Biochemist: Which surface does this 85-residue minibinder cover on its target, a TerB family tellurite resistance protein from a Flavobacteriales bacterium?

The target is: MEFSENREERIAILTMLTHVSDMDGNIDEREELLIRSIAIKLNIDEQTTDDILSGTLSAEIKAPTDEWDRIPYFQMCVMASGVNGDFNEKETLYCKRLGMRLGLRDATLDKAIELFKQYYPKSVPLDLLKKTFQVNHN

The starting binder is: MKKKKRKKRKKKDLKKREKEKAEFLEEILEVFRKIYEKLNEIEREFDKNPDFRKEFKRQVVILKRILRDLELEVKKVLKKLKKKL

The predicted pose of the binder on its target:
Amino acid sequence: MEFSENREERIAILTMLTHVSDMDGNIDEREELLIRSIAIKLNIDEQTTDDILSGTLSAEIKAPTDEWDRIPYFQMCVMASGVNGDFNEKETLYCKRLGMRLGLRDATLDKAIELFKQYYPKSVPLDLLKKTFQVNHN
Amino acid sequence: MKKKKRKKRKKKDLKKREKEKAEFLEEILEVFRKIYEKLNEIEREFDKNPDFRKEFKRQVVILKRILRDLELEVKKVLKKLKKKL
């Protein structure tokens, strides 16, 4: 069954599922089974699926091309990951690794995570994200 | 006598395995539910700003469709197992 003719889009979809499943910092056996089953339905070969699961491929393809789009996407992934309200060192490191896989620079990640901590459990308003980060894409 | 007792125990072991398979499939369905919740939250966050949702919304819709199809197949298998139990 064909859901998209664009292979890059099919890979982006599988990458999104992998990130959603990895939000606790770990993909268990049941989640991996689901990811591989969906890869087959997306007509993605086993080697490419292995690369996505290992993280080798995701930094090159899946992130939105505009840095502005990547920051709200980063927030969504953080909010959906179920981090607890204190953003301890383990959770902060997890968020930084996720952001690096999205292609965000370290200074951008530090500032974004600082904002996320201030607003948790609510998301940072998009107007504030726009003000804070859109000025820097020059 | 011993053969009859071994057959009864083997049949009981097969029923136990089928029950364990049903429980595993229930856990798989819970994974589907959790992923749907996370995707719905992601979609709602981007719906608040339509400038960022075009390609992402399409990807979420496609992923939800694939998940729904696979979930339905799991439910069919589970229903057949429960009828046997």

Structural biologist: A mostly helical, hydrophobic surface with several charged residues. The binder's first helix covers target Val20, Arg30, Leu34 and Met76, and its second covers target Phe3, Ile13, Met16, Ile38 and Lys41. All structures and binding effects here are computed, not measured. Each variant is made from, and compared with, the best design so far, the parent sequence.

Biochemist: True or false: Ile28→Val/Val31→Phe/Ile62→Leu in the binder strengthens binding.

Structural biologist: False; predicted binding gets weaker. In the parent sequence, these positions touch target Arg30, Glu31 and Ile13, respectively. Phenylalanine may be too bulky at 31, but the variant cannot be placed reliably, so the cause is uncertain.

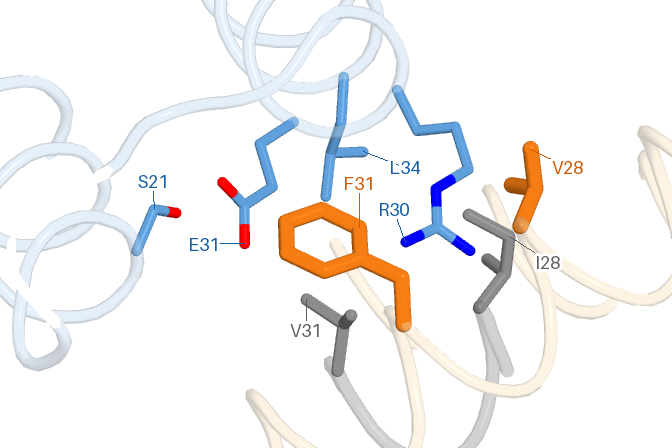
Val31→Phe and Ile28→Val near target Arg30, Glu31 and Leu34, with old side chains gray, new ones orange and target residues blue. Dashes in these pictures mark polar contacts in a single prediction; the text goes by what most predictions agree on, which may be fewer bonds.

Biochemist: Does Lys48→Arg/Leu63→Glu hurt binding?

Structural biologist: Yes, it badly hurts predicted binding. Binder Lys48 has no stable partner, whereas Leu63 rests against target Ile13, Met16 and Leu17. No dependable structure emerges, but burying a carboxylate among those hydrophobic side chains would probably be costly.

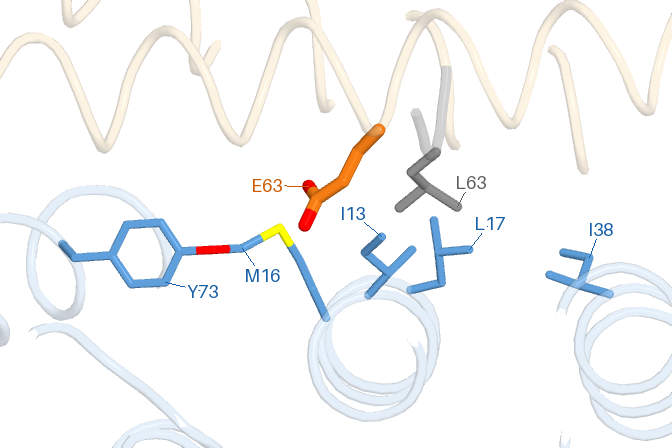
Leu63→Glu near target Ile13, Met16 and Leu17.

Biochemist: Does Glu41→Tyr/Ile42→Glu/Leu70→Phe weaken the interaction?

Structural biologist: Yes, the modelled interaction weakens greatly. Binder Glu41 originally grazes target Ala80, Ile42 meets target Met76 and Ala80, and Leu70 meets target Ile38 and Lys41. Charge at 42 or bulk at 70 could spoil that packing, though the new arrangement is unresolved.

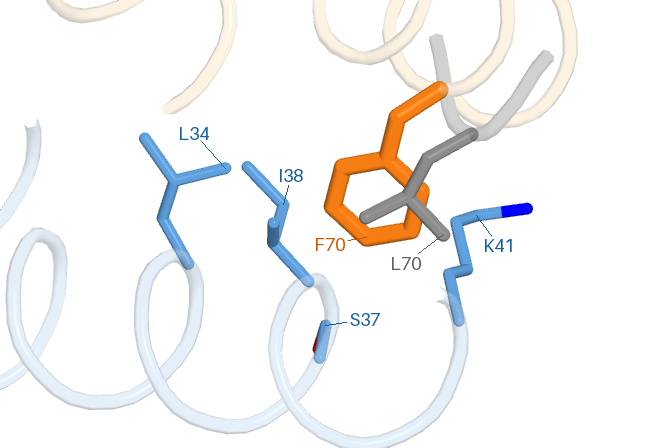
Leu70→Phe near target Ser37, Ile38 and Lys41.

Biochemist: Is the Lys38→Leu/Leu39→Met variant a poorer binder than the parent sequence?

Structural biologist: Yes, it is predicted to be poorer. Binder Lys38 lies against target Val20 and Met23, while Leu39 skims target Met16 and Val20. Hydrophobic replacements look reasonable there, and without a trustworthy pose the contacts do not explain the loss.

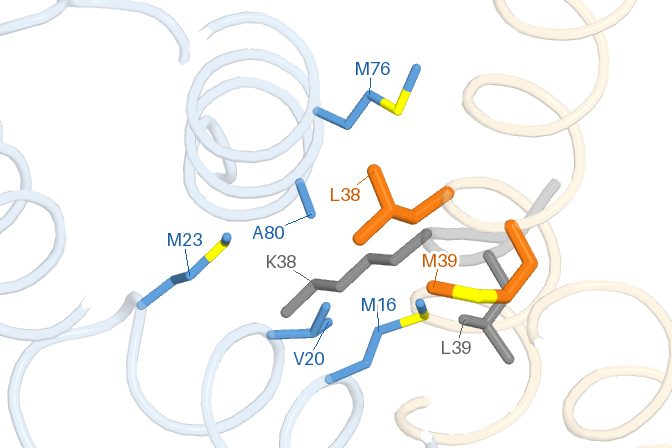
Lys38→Leu and Leu39→Met near target Met16, Val20 and Met23.

Biochemist: True or false: Glu41→Asp/Glu45→Gln/Leu63→Tyr strengthens binding.

Structural biologist: False; computed binding gets much weaker, leaving the pose uncertain. Binder Glu41 is marginal, while Glu45 touches target Met76 and hydrogen-bonds to target Ser123. I suspect position 63, where a large ring with a hydroxyl replaces leucine in hydrophobic surroundings, but that mutation is not isolated.

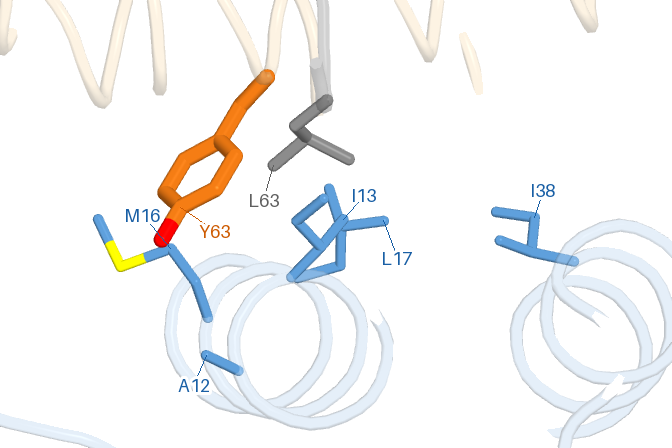
Leu63→Tyr near target Ile13, Met16 and Leu17.

Biochemist: Does Val60→Thr/Asp69→Phe hurt binding?

Structural biologist: Yes, severely, in the prediction. Binder Val60 sits against target Met16, and Asp69 only brushes target Phe3. Threonine may bring unwelcome polarity beside the methionine, and no reliable structure shows whether the new ring finds a partner.

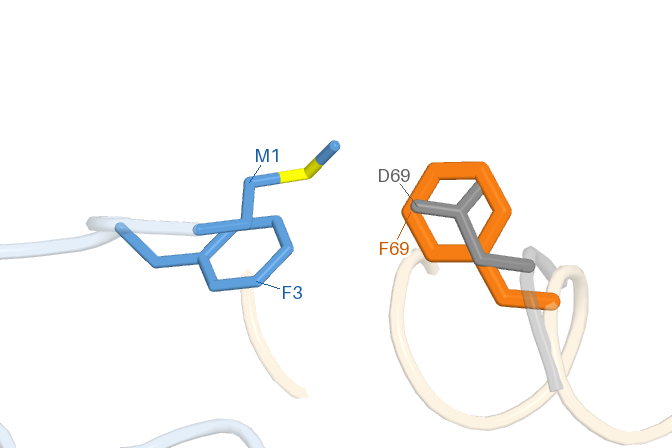
Asp69→Phe near target Met1 and Phe3, with the variant laid onto the earlier design's pose.

Biochemist: Does Glu45→Gln/Asn49→Met weaken the interaction?

Structural biologist: No, the predicted interaction tightens, and this becomes the parent sequence. Binder Gln45 keeps target Met76 but loses the hydrogen bond to target Ser123. In the binder's loop, position 49 trades target Leu126 for Pro72 and Met76, and binder Glu41 settles against target Ala80. Methionine's flexible, nonpolar chain plausibly suits that patch, although either mutation could contribute.

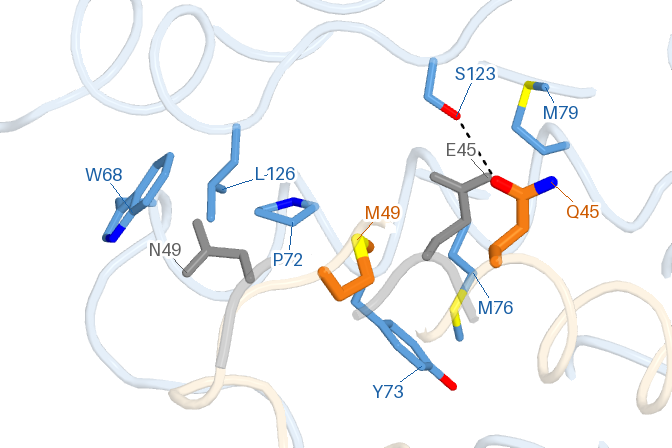
Glu45→Gln and Asn49→Met near target Pro72, Met76, Ser123 and Leu126.

Biochemist: Is the Lys4→Glu/Ile66→Leu variant a poorer binder than this parent sequence?

Structural biologist: No, it is modelled as a better binder, and both mutations carry forward. Position 66 keeps target Ile38, Lys41 and Leu42 but gives up Phe3, while position 4 makes no lasting contact either way. The contacts leave the gain unexplained; glutamate might ease repulsion in the binder's lysine-rich beginning.

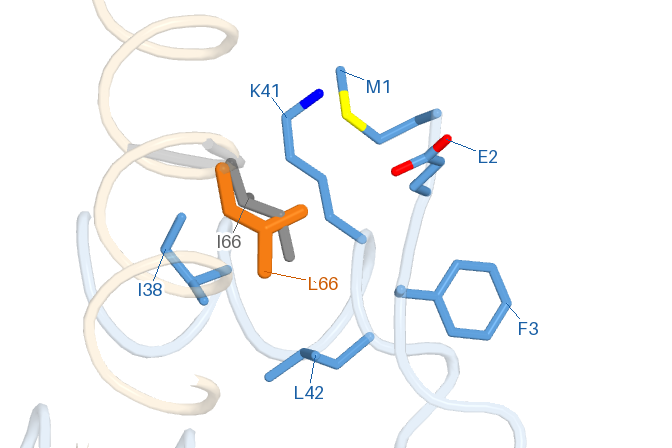
Ile66→Leu near target Phe3, Ile38, Lys41 and Leu42.

Biochemist: True or false: Arg58→Gly/Leu63→Phe/Leu67→Phe strengthens binding.

Structural biologist: False; binding is expected to be far weaker, and no convincing pose appears. Glycine removes the side chain that forms a salt bridge with target Glu9, and may loosen the helix. The rings could also crowd target Ile13, Met16 and Leu17 at position 63, and target Leu34 and Ile38 at 67.

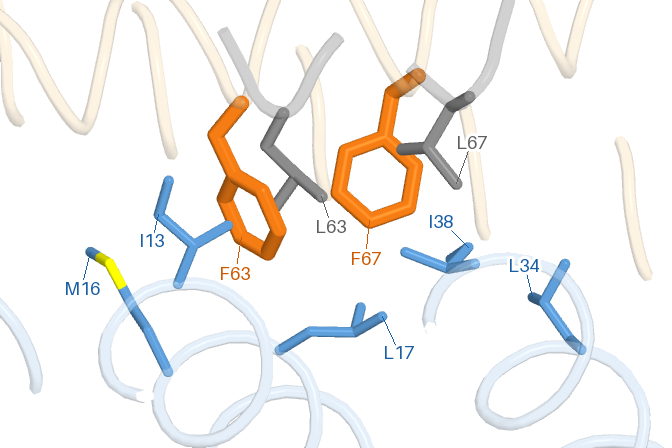
Leu63→Phe and Leu67→Phe near target Ile13, Leu17, Leu34 and Ile38.

Biochemist: Does Phe46→Leu/Leu70→Val hurt binding?

Structural biologist: No, predicted binding is essentially unchanged, so the parent sequence stays. Position 46 still touches target Met76. Position 70 retains target Lys41 but loses Ser37 and Ile38. Smaller hydrophobic side chains seem tolerable at these sites, at least together.

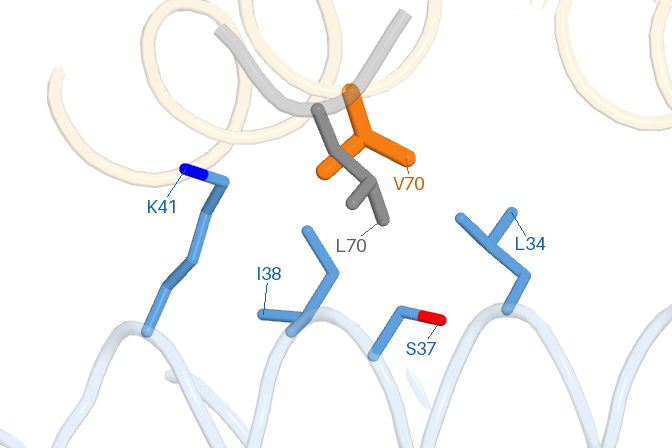
Leu70→Val near target Ser37, Ile38 and Lys41.

Biochemist: Does Ile35→Phe/Phe56→Gln/Glu73→Trp weaken the interaction?

Structural biologist: Yes, the computed interaction weakens sharply. Binder Phe35 exchanges target Val20 for Glu31 and Leu34. Position 56, formerly against target Tyr73 and Met76, now only skims target Met16 and Tyr73. Binder Trp73 forfeits a salt bridge to target Lys41. Lost aromatic packing and charge pairing probably outweigh the new contacts.

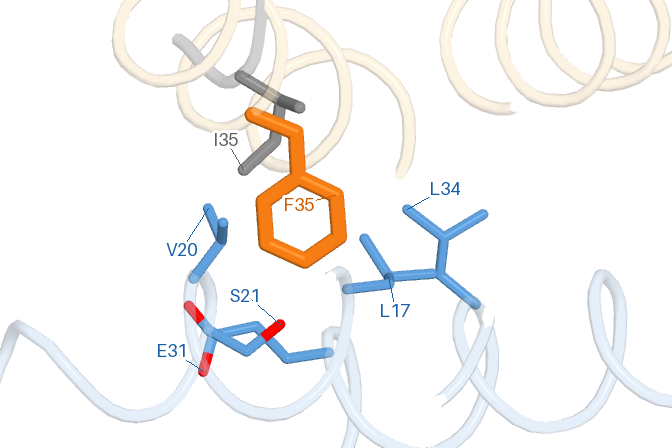
Ile35→Phe near target Leu17, Val20, Glu31 and Leu34.

Biochemist: Is the Phe24→Glu/Leu66→Trp/Leu70→Asn variant a poorer binder?

Structural biologist: Yes, a poorer one by prediction. Position 24 swaps packing against target Arg30 and Leu33 for a salt bridge to that arginine. Binder Trp66 gains target Ser37 but loses Leu42, and binder Asn70 disengages. The binder shifts, perhaps to accommodate tryptophan as hydrophobic contacts elsewhere disappear.

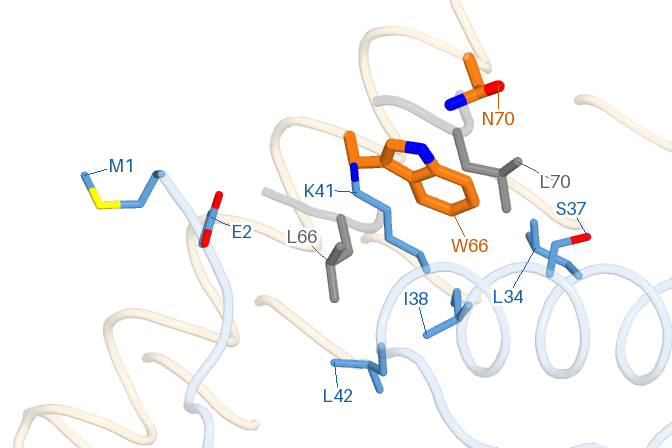
Leu66→Trp and Leu70→Asn near target Ser37, Ile38, Lys41 and Leu42.

Biochemist: True or false: Asp51→Val/Leu70→Asp strengthens binding.

Structural biologist: False; modelled binding gets weaker. Position 51 goes from grazing target Leu126 to resting on target Pro72. Binder Asp70 forms a salt bridge with target Lys41 but surrenders leucine's packing against target Ser37, Ile38 and Lys41. That charge pair apparently cannot replace the nonpolar contact.

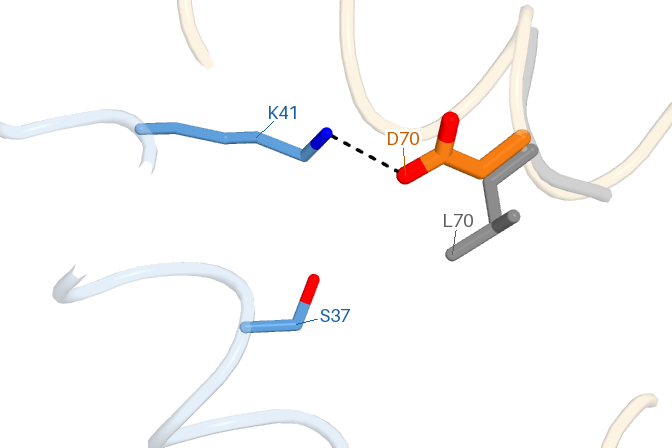
Leu70→Asp near target Ser37 and Lys41, with the old binder laid onto the new pose.

Biochemist: Does Phe52→Arg/Gln59→Met/Leu66→Val hurt binding?

Structural biologist: No, it helps predicted binding, and this becomes the parent sequence. Position 52 moves from target Pro72 to Pro64. Binder Met59 reaches target Ala12 and Met16 as well as Ile13, and binder Val66 regains target Phe3. The pose adjusts, bringing binder Val31 and Ile35 onto target Leu34, while binder Lys38 loses a salt bridge to target Asp24. Broader hydrophobic coverage may explain the gain, but no single mutation can take the credit.

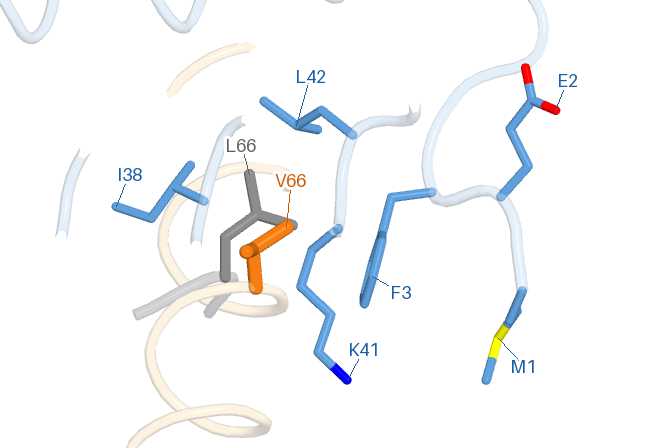
Leu66→Val near target Phe3, Ile38, Lys41 and Leu42.

Biochemist: Does Val31→Leu/Glu55→Leu weaken the interaction?

Structural biologist: Yes, the predicted loss is large. Position 31 keeps target Arg30, Glu31 and Leu34, and the previously unengaged position 55 reaches target Tyr73 and Met76. However, the binder moves: its Ile35 leaves target Leu34, and its Glu41 leaves target Met79 and Ala80. The leucines may fit only by displacing other packing.

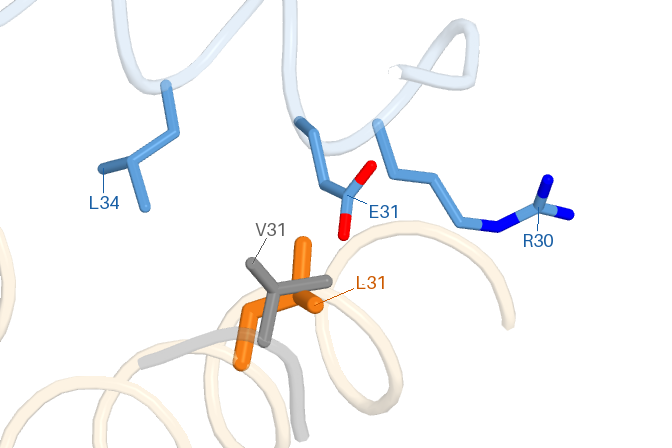
Val31→Leu near target Arg30, Glu31 and Leu34, with the old binder laid onto the new pose.

Biochemist: Is the Phe24→Tyr/Glu41→Tyr variant a poorer binder?

Structural biologist: Yes, it is expected to be poorer. Position 24 retains target Arg30 and Leu33, but 41 switches from target Met79 and Ala80 to Val83. Binder Ile42 also loses target Met16 and Val20, suggesting that the first helix sits less well despite gains along the second.

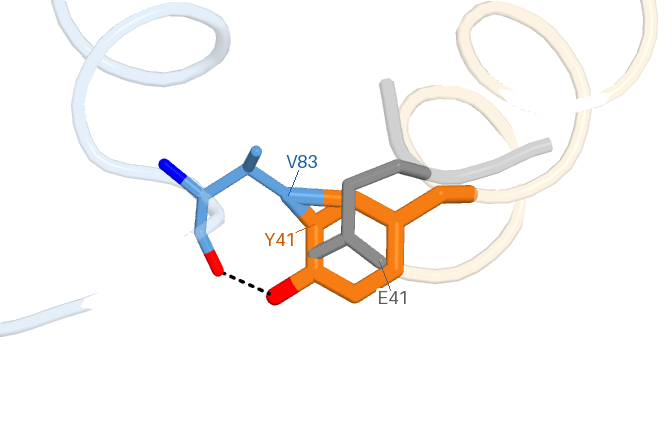
Glu41→Tyr near target Val83, with the old binder laid onto the new pose.

Biochemist: True or false: Val66→Leu/Arg68→Lys strengthens binding.

Structural biologist: False; computed binding gets much weaker. Position 68 has no consistent partner before or after, and 66 keeps target Phe3, Ile38, Lys41 and Leu42. Farther away, binder Val31 and Ile35 lose target Leu34. Leucine's extra length may disturb packing across the interface.

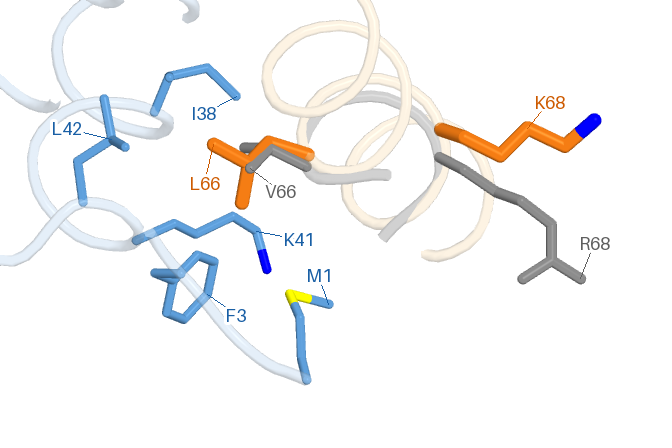
Val66→Leu and Arg68→Lys with target Phe3, Ile38, Lys41 and Leu42.

Biochemist: Does Ile28→Val/Val66→Leu hurt binding?

Structural biologist: Yes, predicted binding suffers greatly. Position 28 keeps target Arg30, but 66 loses target Phe3, binder Val31 loses target Leu34, and binder Ile42 loses target Met16. Two large losses sharing Val66→Leu implicate that mutation. Yet leucine was part of an earlier improvement, so its effect probably depends on the surrounding sequence and pose.

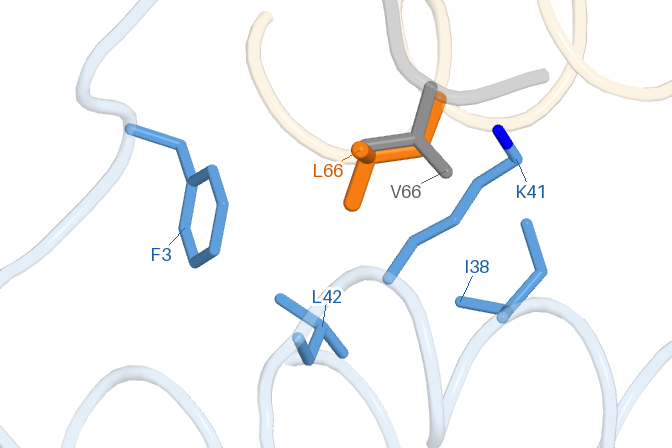
Val66→Leu near target Phe3, Ile38, Lys41 and Leu42.

Biochemist: Which design is best overall?

Structural biologist: The one carrying Lys4→Glu/Glu45→Gln/Asn49→Met/Phe52→Arg/Gln59→Met/Ile66→Val. It is predicted to bind far better than the start, with a confidently modelled interface.

Its sequence is: MKKEKRKKRKKKDLKKREKEKAEFLEEILEVFRKIYEKLNEIERQFDKMPDRRKEFKRMVVILKRVLRDLELEVKKVLKKLKKKL

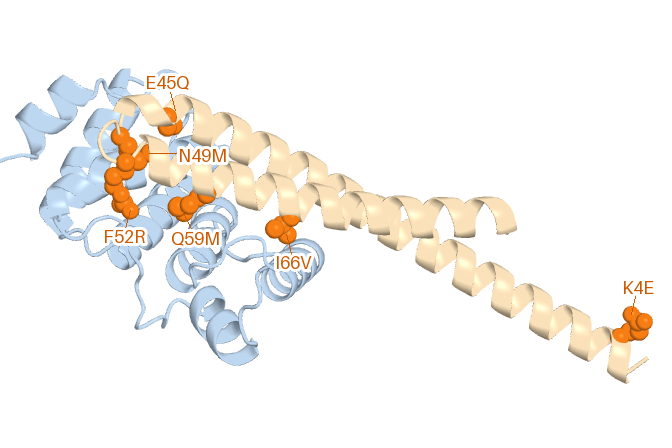
The final complex, with the target pale blue, the binder pale orange and side chains that differ from the start as orange spheres.

Biochemist: What does this target want from a binder?

Structural biologist: The predictions favor closely fitted hydrophobic side chains on both helices, though individual preferences are inferred from grouped mutations. On the second helix, that means methionine at 59 and leucine at 63 around target Ile13, with aromatic Phe56 against target Met16 and Tyr73. Valine at 66 suits the final pose, joining Leu67 and an aliphatic residue at 70 around target Ile38.

On the first helix, they favor compact Val31 and Ile35 against target Leu34, with Ile42 spanning target Met16, Val20, Met76 and Ala80. Binder Gln45 and the loop's Met49 further cover target Met76. Salt bridges accompany this packing, from binder Glu27 to target Arg30, binder Arg58 to target Glu9, and binder Asp69 and Glu73 to target Lys41.

The predictions argue against charge at binder positions 42 and 63, rings at 35, 41 and 63, polar residues at 56 and 70, and extra bulk at 31 or, in the final setting, 66. They favor adding a contact only when the binder stays well seated on the rest of this hydrophobic surface.